Interviewer: The target is a DUF1232 domain-containing protein from Myxococcota.

Target sequence: MTDLDDRCLDTFPEWLRSLASDATDLAGLLASPESPEATRRSLAGGLNYLFKSLDLIPDGIEDLGFLDDAFVLRVAASFAAAESPELRDQAPALARLARDAELIAELLGGDYARLKGYVRSLEKGAARGRTVDDILSDEQVRASFMHEITGWASSYTAPSFSRDAKNLIKLKSFLSAKLPA

Starting minibinder: QEEEEEEEKEMKEFEEFFREMFKIYKKALFEYAGENGEDIEEVEEEIEREEKRDMKKFRKFIKRRIKRRRRRRRA

A model of the two together, with the target as the first chain:
Amino acid sequence: MTDLDDRCLDTFPEWLRSLASDATDLAGLLASPESPEATRRSLAGGLNYLFKSLDLIPDGIEDLGFLDDAFVLRVAASFAAAESPELRDQAPALARLARDAELIAELLGGDYARLKGYVRSLEKGAARGRTVDDILSDEQVRASFMHEITGWASSYTAPSFSRDAKNLIKLKSFLSAKLPA
Amino acid sequence: QEEEEEEEKEMKEFEEFFREMFKIYKKALFEYAGENGEDIEEVEEEIEREEKRDMKKFRKFIKRRIKRRRRRRRA
């Protein structure tokens, strides 16, 4: 078991425990008039993933359940932070989640570019019949989206993530199989 | 009857995709087990149990998705 494996196994349970509050914090930035459009677009893409029916890792796969969501939000946060360094400096949750993406890059190696490409594609995608463009441009769509994030967060229960290197192998293998080229 | 045949074909396609995902995982896990001196027979038995458990959960997920789509068509 490598040093990277130890860091991931210690860290990923924390990401699962914080996922609901992380989503809520990013949603606040999405709704803030101070957030530039490019930043809001990146955040909306990542948050819309919470509602996609075709996940990278299907719900119910033991120990992996919401790690793809945690990864997607962190990659989206890294895009948002790069697009608005001023907001990153003023928003601790954004800075933290963007920094966390560095561990994902270390873990995935060459597949990290594939994950970034996938997360970028969410900016042009849809979930539950609404696109990121709809969320940014239509106040009623955005209000519904914010309400659904609040509901999702209030019902969220963090799954366990056992401290077993084989869980990292499984995670990497499933992402390698699912991520587009 | 035609709808049932289409849904069964779709289920088989998703099951095949799941097995390909799991094949990649099995290969990586056997390499890890070999590097760490684990008993390959025990690892294989554990992998088989894990695949059956995960496939069961995956089938439930896909059936729920098909059920939701069927409701939308009839509404």
């Amino acid at each position: 078991m490598t040093d990277l494996d130890d860091r991931c196994l210690d860290t990923f349970p924390e990401w699962l425990r914080s996922l609901a509050s992380d989503a809520t914090d990013l949603a606040g930035l999405l709704a803030s008039p101070e957030s530039p459009e490019a930043t809001r677009r990146s955040l909306a893409g990542g948050l819309n993933y919470l509602f996609k029916s075709l996940d990278l890792i299907p719900d119910g796969i033991e120990d992996l359940g919401f790690l793809d969501d945690a990864f997607v939000l962190r990659v989206a946060a890294s895009f948002a932070a790069a697009e608005s360094p001023e907001l990153r400096d003023q928003a601790p949750a954004l800075a933290r989640l963007a920094r966390d993406a560095e561990l994902i890059a270390e873990l995935l190696g060459g597949d990290y570019a594939r994950l970034k490409g996938y997360v970028r594609s969410l900016e042009k995608g849809a979930a539950r019949g609404r696109t990121v463009d709809d969320i940014l441009s239509d106040e009623q769509v955005r209000a519904s989206f914010m309400h659904e994030i609040t509901g999702w967060a209030s019902s969220y229960t963090a799954p366990s993530f056992s401290r077993d290197a084989k869980n990292l192998i499984k995670l990497k293998s499933f992402l390698s199989a699912k991520l587009p080229a | 009857q035609e709808e049932e045949e289409e849904e069964e074909k779709e289920m088989k396609e998703f099951e095949e995709f799941f097995r390909e995902m799991f094949k990649i995982y099995k290969k990586a896990l056997f390499e890890y087990a070999g590097e760490n001196g684990e008993d390959i027979e025990e690892v294989e038995e554990e992998i088989e149990r894990e695949e059956k458990r995960d496939m069961k959960k995956f089938r439930k997920f896909i059936k729920r998705r098909i059920k939701r789509r069927r409701r939308r068509r009839r509404a």

Designer: All structures and binding effects here come from computational prediction, not measurement.

Interviewer: The first variant combines A28Q and K57G. Binder Ala28 grazes target Ile169 and Ser173, while binder Lys57 rests against target Gly60. What happens?

Designer: Predicted binding is essentially unchanged, so the starting design stays. Gln28 still only grazes the same pair, and Gly57 keeps a faint contact with Gly60. Neither original side chain seems essential.

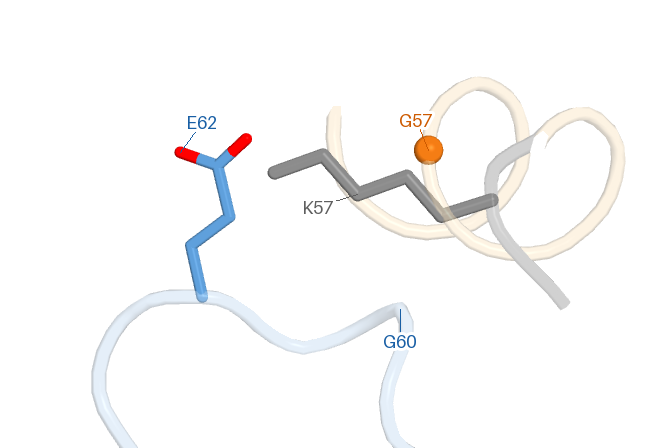
K57G near target Gly60 and Glu62, with the old side chain gray, the new one orange and target residues blue. Each close-up shows one of several predicted models, with close polar atoms joined by dashes; some don't hold up in repeat predictions, and the text doesn't count them.

Interviewer: What about A28G alone, removing that lightly touching methyl group?

Designer: It performs about as well in silico and is not kept. Gly28 brushes only target Ile169, and binder Phe22 loses its contact with target Phe174, apparently at little cost.

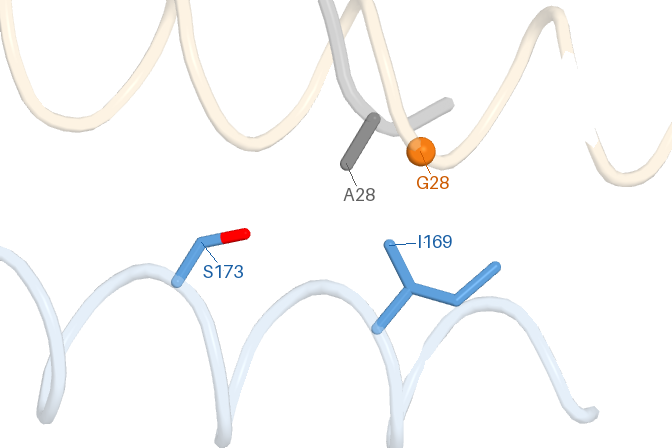
A28G beside target Ile169 and Ser173.

Interviewer: Next come Y32Q and K57Y. Binder Tyr32 lies against target Ala165, Lys166 and Ile169, and Lys57 against target Gly60.

Designer: That is a large predicted loss, with no reliable placement of the binder. Glutamine may be a poor substitute for a ring covering that helical surface, but the bulky Tyr57 could also be responsible.

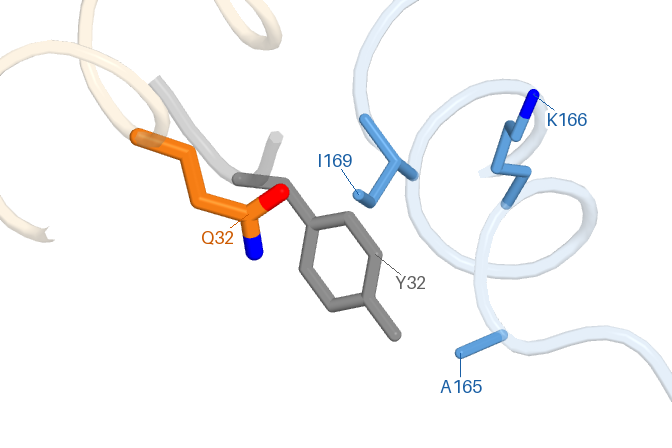
Y32Q with target Ala165, Lys166 and Ile169.

Interviewer: And F22S with R65L? Binder Phe22 touches target Phe174, and binder Arg65 touches target Leu54.

Designer: The pair is predicted to weaken binding. Ser22 makes no lasting contact, although Leu65 sits against target Ser53 and Leu54. Losing either the aromatic ring or the positive charge might explain it.

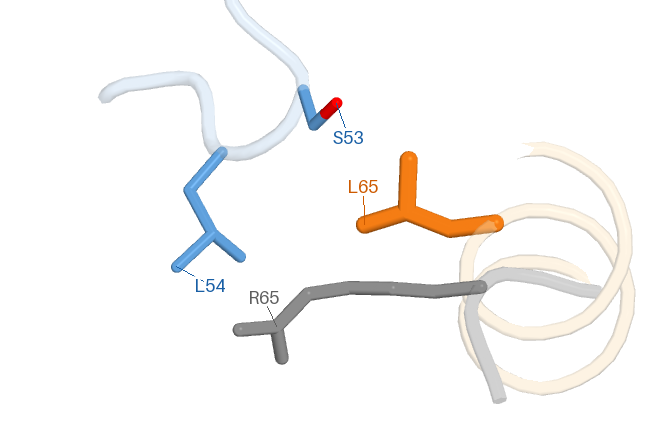
R65L beside target Ser53 and Leu54.

Interviewer: How do M21Q and F58M fare? Binder Met21 nestles against target Phe174 and Ala177, and binder Phe58 against target Pro58.

Designer: They are predicted to strengthen binding, giving a new best design so far. Gln21 keeps methionine's contacts, reaches target Pro58 and hydrogen-bonds to the target backbone at Leu56 and Phe174. Met58 still covers Pro58, while binder Phe14 and Phe17 gain contacts along the target's Ser53 to Asp55 stretch. An amide bridging loop and helix is a plausible cause, though Met58 may contribute.

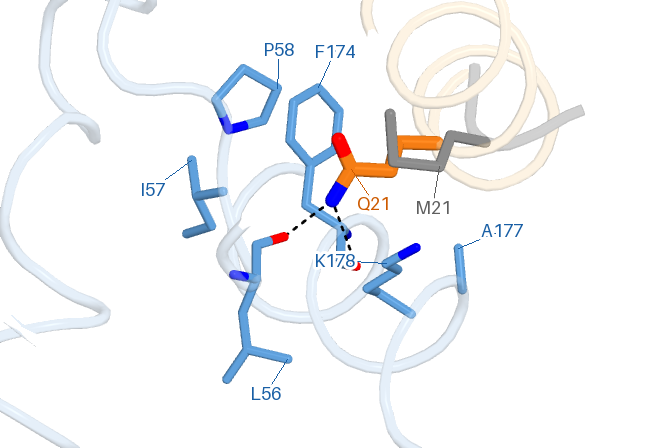
M21Q among target Leu56, Pro58, Phe174 and Ala177.

Interviewer: On that design, consider E20M, Y25Q, A28R and K57Y. Binder Glu20 skims target Ala177, and Ala28 skims target Ile169 and Ser173. Binder Tyr25 covers target Ile169, Lys170 and Phe174, and Lys57 now forms a salt bridge with target Glu62.

Designer: This variant badly underperforms in silico and yields no trustworthy complex. Removing Tyr25's broad packing is a likely culprit, but the changes cannot be separated, and Tyr57 appeared in the earlier collapse too.

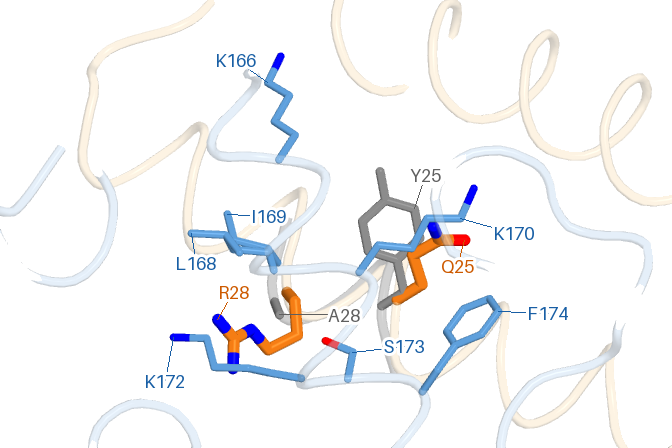
Y25Q and A28R, laid onto the earlier design's pose, near target Ile169, Lys170, Ser173 and Phe174.

Interviewer: What does F61A do? Binder Phe61 lies against target Asp59 and Gly60.

Designer: It is predicted to stabilize the complex and is carried forward. Ala61 touches only Asp59, and binder Phe17 loses contact with target Asp55, Leu56 and Pro58. Fewer contacts don't explain a gain; perhaps a small side chain suits this polar loop better.

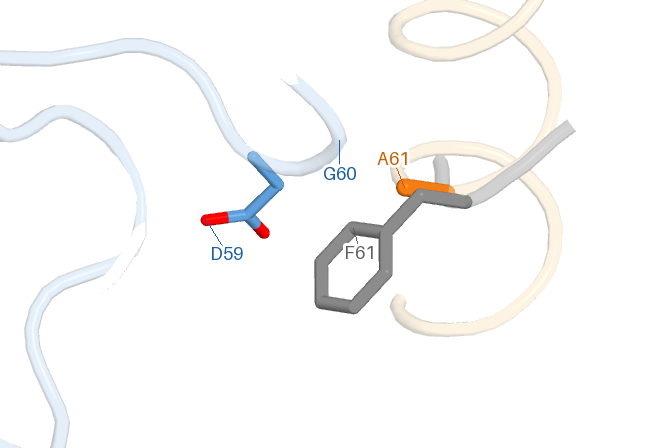
F61A beside target Asp59 and Gly60.

Interviewer: Then E10R and Q21N. Binder Glu10 just reaches target Ser53, and Gln21 holds its backbone hydrogen bonds to target Leu56 and Phe174.

Designer: Together they are predicted to weaken binding sharply. Arg10 finds no steady partner. Asn21 still touches target Phe174 and Ala177 but loses the hydrogen bonds and target Pro58. One carbon shorter, it probably cannot span the gap, though Arg10 may share the blame.

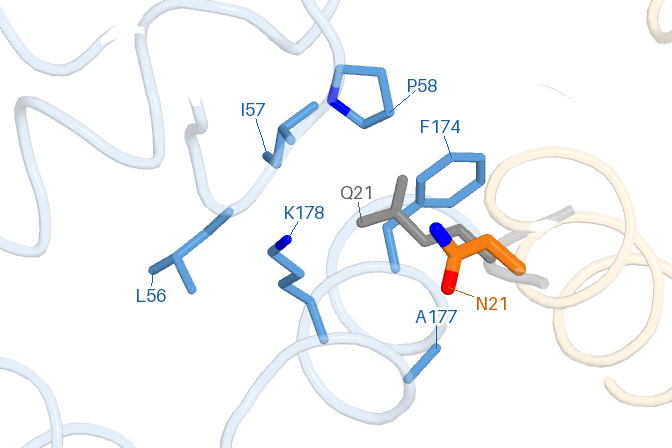
Q21N among target Leu56, Pro58, Phe174 and Ala177.

Interviewer: Take F14M, E50G, K57E and R69I. Binder Phe14 contacts target Ser53 and Leu54, and Arg69 brushes that serine. Binder Glu50 and Lys57 form salt bridges with target Lys170 and Glu62, respectively.

Designer: The result is a predicted loss. Met14 touches target Leu54 and Pro58, Gly50 and Ile69 lack stable contacts, and Glu57 only skims target Gly60. Both salt bridges disappear, and new ones, from binder Glu46 to target Lys166 and binder Arg53 to target Glu62, apparently don't compensate.

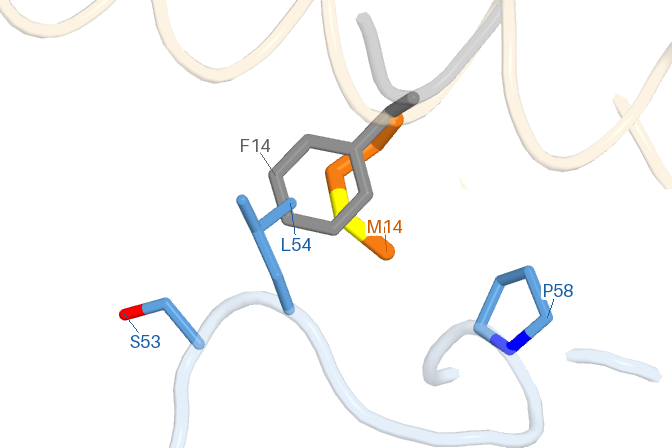
F14M near target Ser53, Leu54 and Pro58.

Interviewer: What about E10T and Q21W, again replacing Glu10 near target Ser53 and the hydrogen-bonding Gln21?

Designer: Predicted binding holds level, so the best design so far stays. Thr10 has no steady contact. Trp21 lies against target Ile61, Leu64, Lys170, Ser173 and Phe174, and hydrogen-bonds to Lys170's backbone. Binder Phe14 and Phe17 leave target Leu54, with Phe17 gaining target Phe174 and Ala177. The large ring seems to offer an alternative fit.

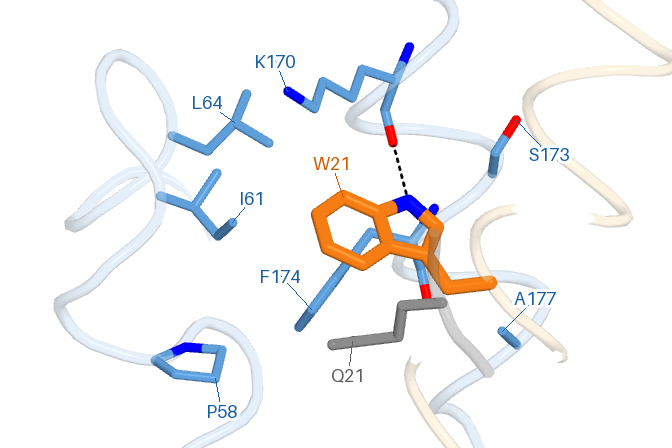
Q21W among target Ile61, Leu64, Lys170, Ser173 and Phe174.

Interviewer: Now I24L and Y25K. Binder Ile24 sits on target Ser173 and Ala177, and Tyr25 on target Ile169, Lys170 and Phe174.

Designer: They are predicted to destabilize the complex severely, leaving no dependable binding arrangement. Lysine would remove the ring and put positive charge beside Lys170. That seems likelier to matter than the conservative leucine, though neither is isolated.

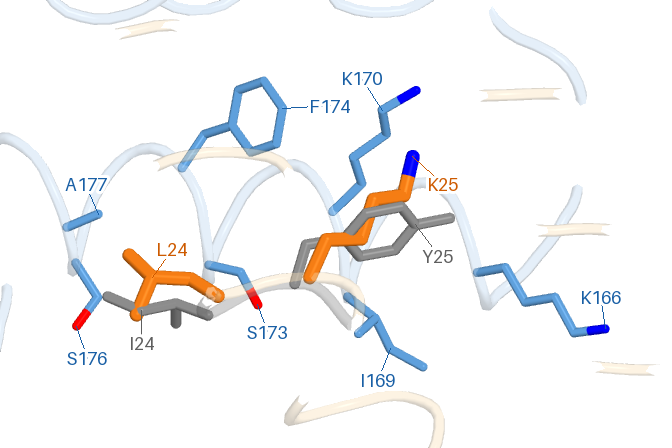
Y25K and I24L, laid onto the earlier design's pose, near target Ile169, Lys170, Ser173, Phe174 and Ala177.

Interviewer: And A28E with R65A? Ala28 still grazes target Ile169 and Ser173. Binder Arg65 now touches target Ser53 and forms a salt bridge with target Asp59.

Designer: The predicted loss is large. Glu28 keeps the same faint contacts, while Ala65 has no consistent partner. Losing arginine's hold on the loop is the visible explanation, although the new charge at 28 could also hurt.

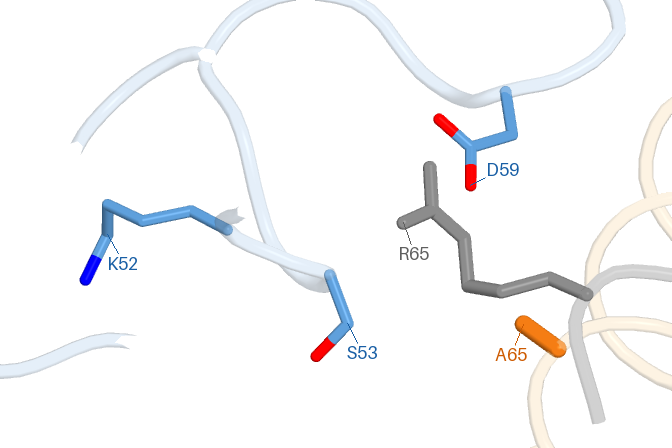
R65A near target Lys52, Ser53 and Asp59.

Interviewer: Suppose we make A61H and R65D, where both old side chains contact target Asp59.

Designer: That underperforms the best design so far in silico. His61 touches target Asp59 and Gly60, but Asp65 only brushes target Ser53, without the salt bridge. Binder Phe14 also loses target Ser53, and Gln21 loses target Pro58. Both negative charge and renewed bulk may suit this acidic loop poorly.

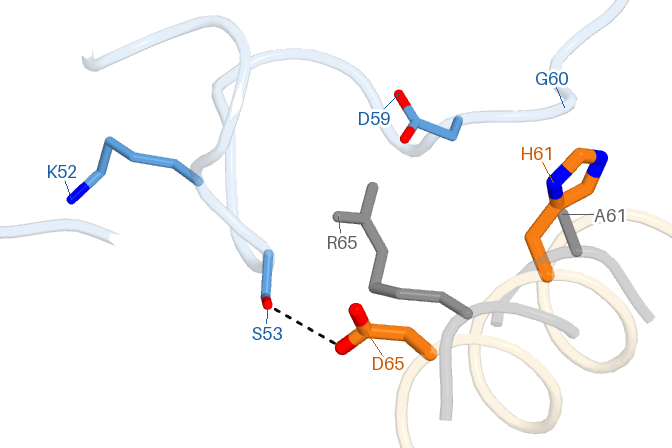
R65D and A61H near target Ser53, Asp59 and Gly60.

Interviewer: What about D54K alone? Binder Asp54 rests on target Ile61 and forms a salt bridge with target Lys170.

Designer: It is predicted to weaken binding drastically, and the binder's position becomes uncertain. This change is isolated, and the likely reason is that attraction to Lys170 turns into repulsion.

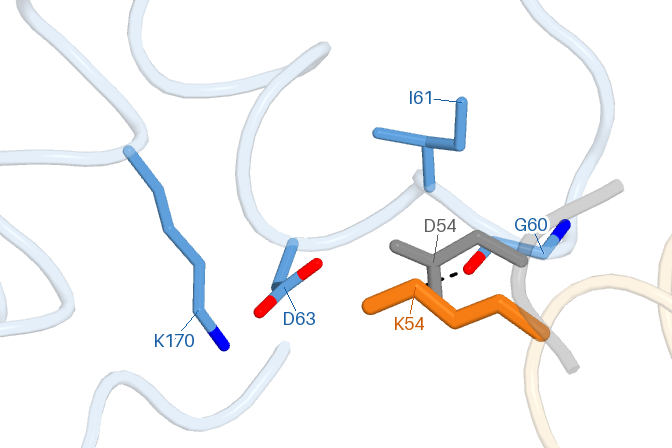
D54K near target Ile61 and Lys170.

Interviewer: Next are Q1S, F14H, F17D and K57G. Binder Gln1 has no steady contact, Phe14 touches target Ser53 and Leu54, Phe17 touches target Leu54 and Lys178, and Lys57 pairs with target Glu62.

Designer: This is a predicted gain and becomes the best design so far. Ser1 stays uninvolved, His14 keeps Leu54, and Gly57 gives up its salt bridge, just skimming target Asp59 and Gly60. Asp17 forms a salt bridge with Lys178. That pairing may help, but no single change can take the credit.

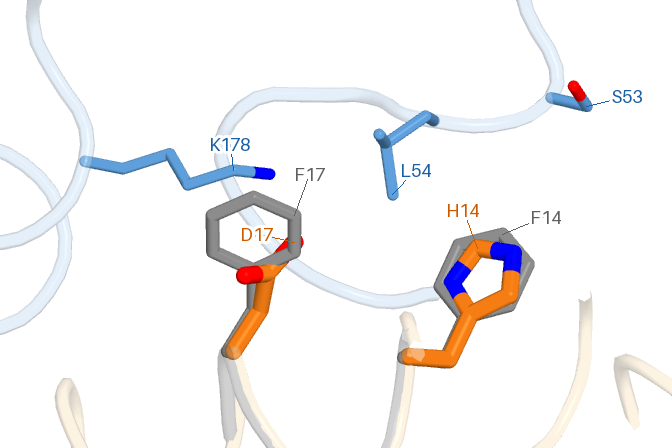
F17D and F14H near target Ser53, Leu54 and Lys178.

Interviewer: And D17N with L29R? Asp17 has that salt bridge, and binder Leu29 lies against target Lys166.

Designer: Predicted binding stays about the same, and neither is kept. Asn17 touches target Lys178 without a salt bridge, and Arg29 grazes target Lys166 and Ile169. Lys166 loses binder Tyr32 and Glu38 but pairs with binder Glu46. The charge at 17 therefore looks dispensable, unless that rearrangement masks a cost.

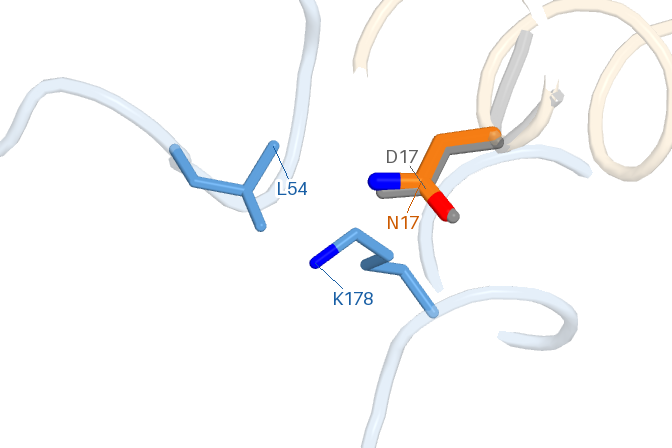
D17N near target Leu54 and Lys178.

Interviewer: Which design is best overall?

Designer: The one carrying Q1S, F14H, F17D, M21Q, K57G, F58M and F61A. It far outperforms the start in silico, with a confidently modelled interface.

Final sequence: SEEEEEEEKEMKEHEEDFREQFKIYKKALFEYAGENGEDIEEVEEEIEREEKRDMKGMRKAIKRRIKRRRRRRRA

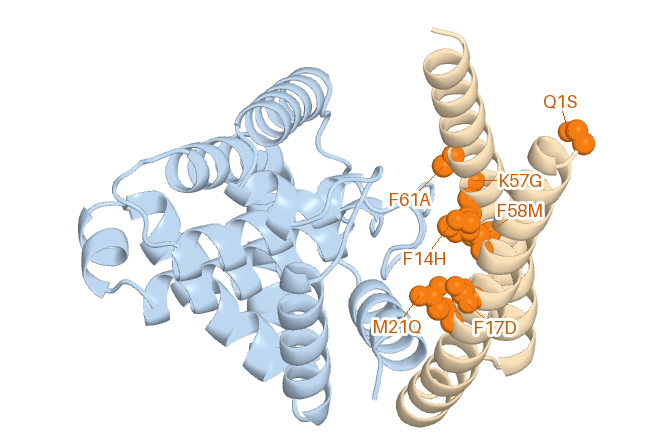
The final complex, with the target pale blue, the binder pale orange and side chains that differ from the start as orange spheres.

Interviewer: What does this target want from a binder?

Designer: The predictions favor nonpolar and aromatic cover for the target helix from Lys166 to Ala177, supplied by binder Phe22, Ile24, Tyr25, Leu29 and Tyr32. At binder position 21, they favor glutamine, long enough to hydrogen-bond to both loop and helix, with tryptophan an alternative.

Acidic binder residues should face the target's lysines: Asp54, the clearest case, and Glu50 at Lys170, Glu38 at Lys166, and less certainly Asp17 at Lys178. Along the target loop, the predictions favor binder Arg65 pairing with Asp59, Met58 covering Pro58, and a small residue at binder position 61.

Avoid lysine at binder position 54. On weaker evidence from combined changes, also avoid replacing Tyr25, Tyr32 or Arg65, shortening Gln21 to asparagine, or placing tyrosine at 57.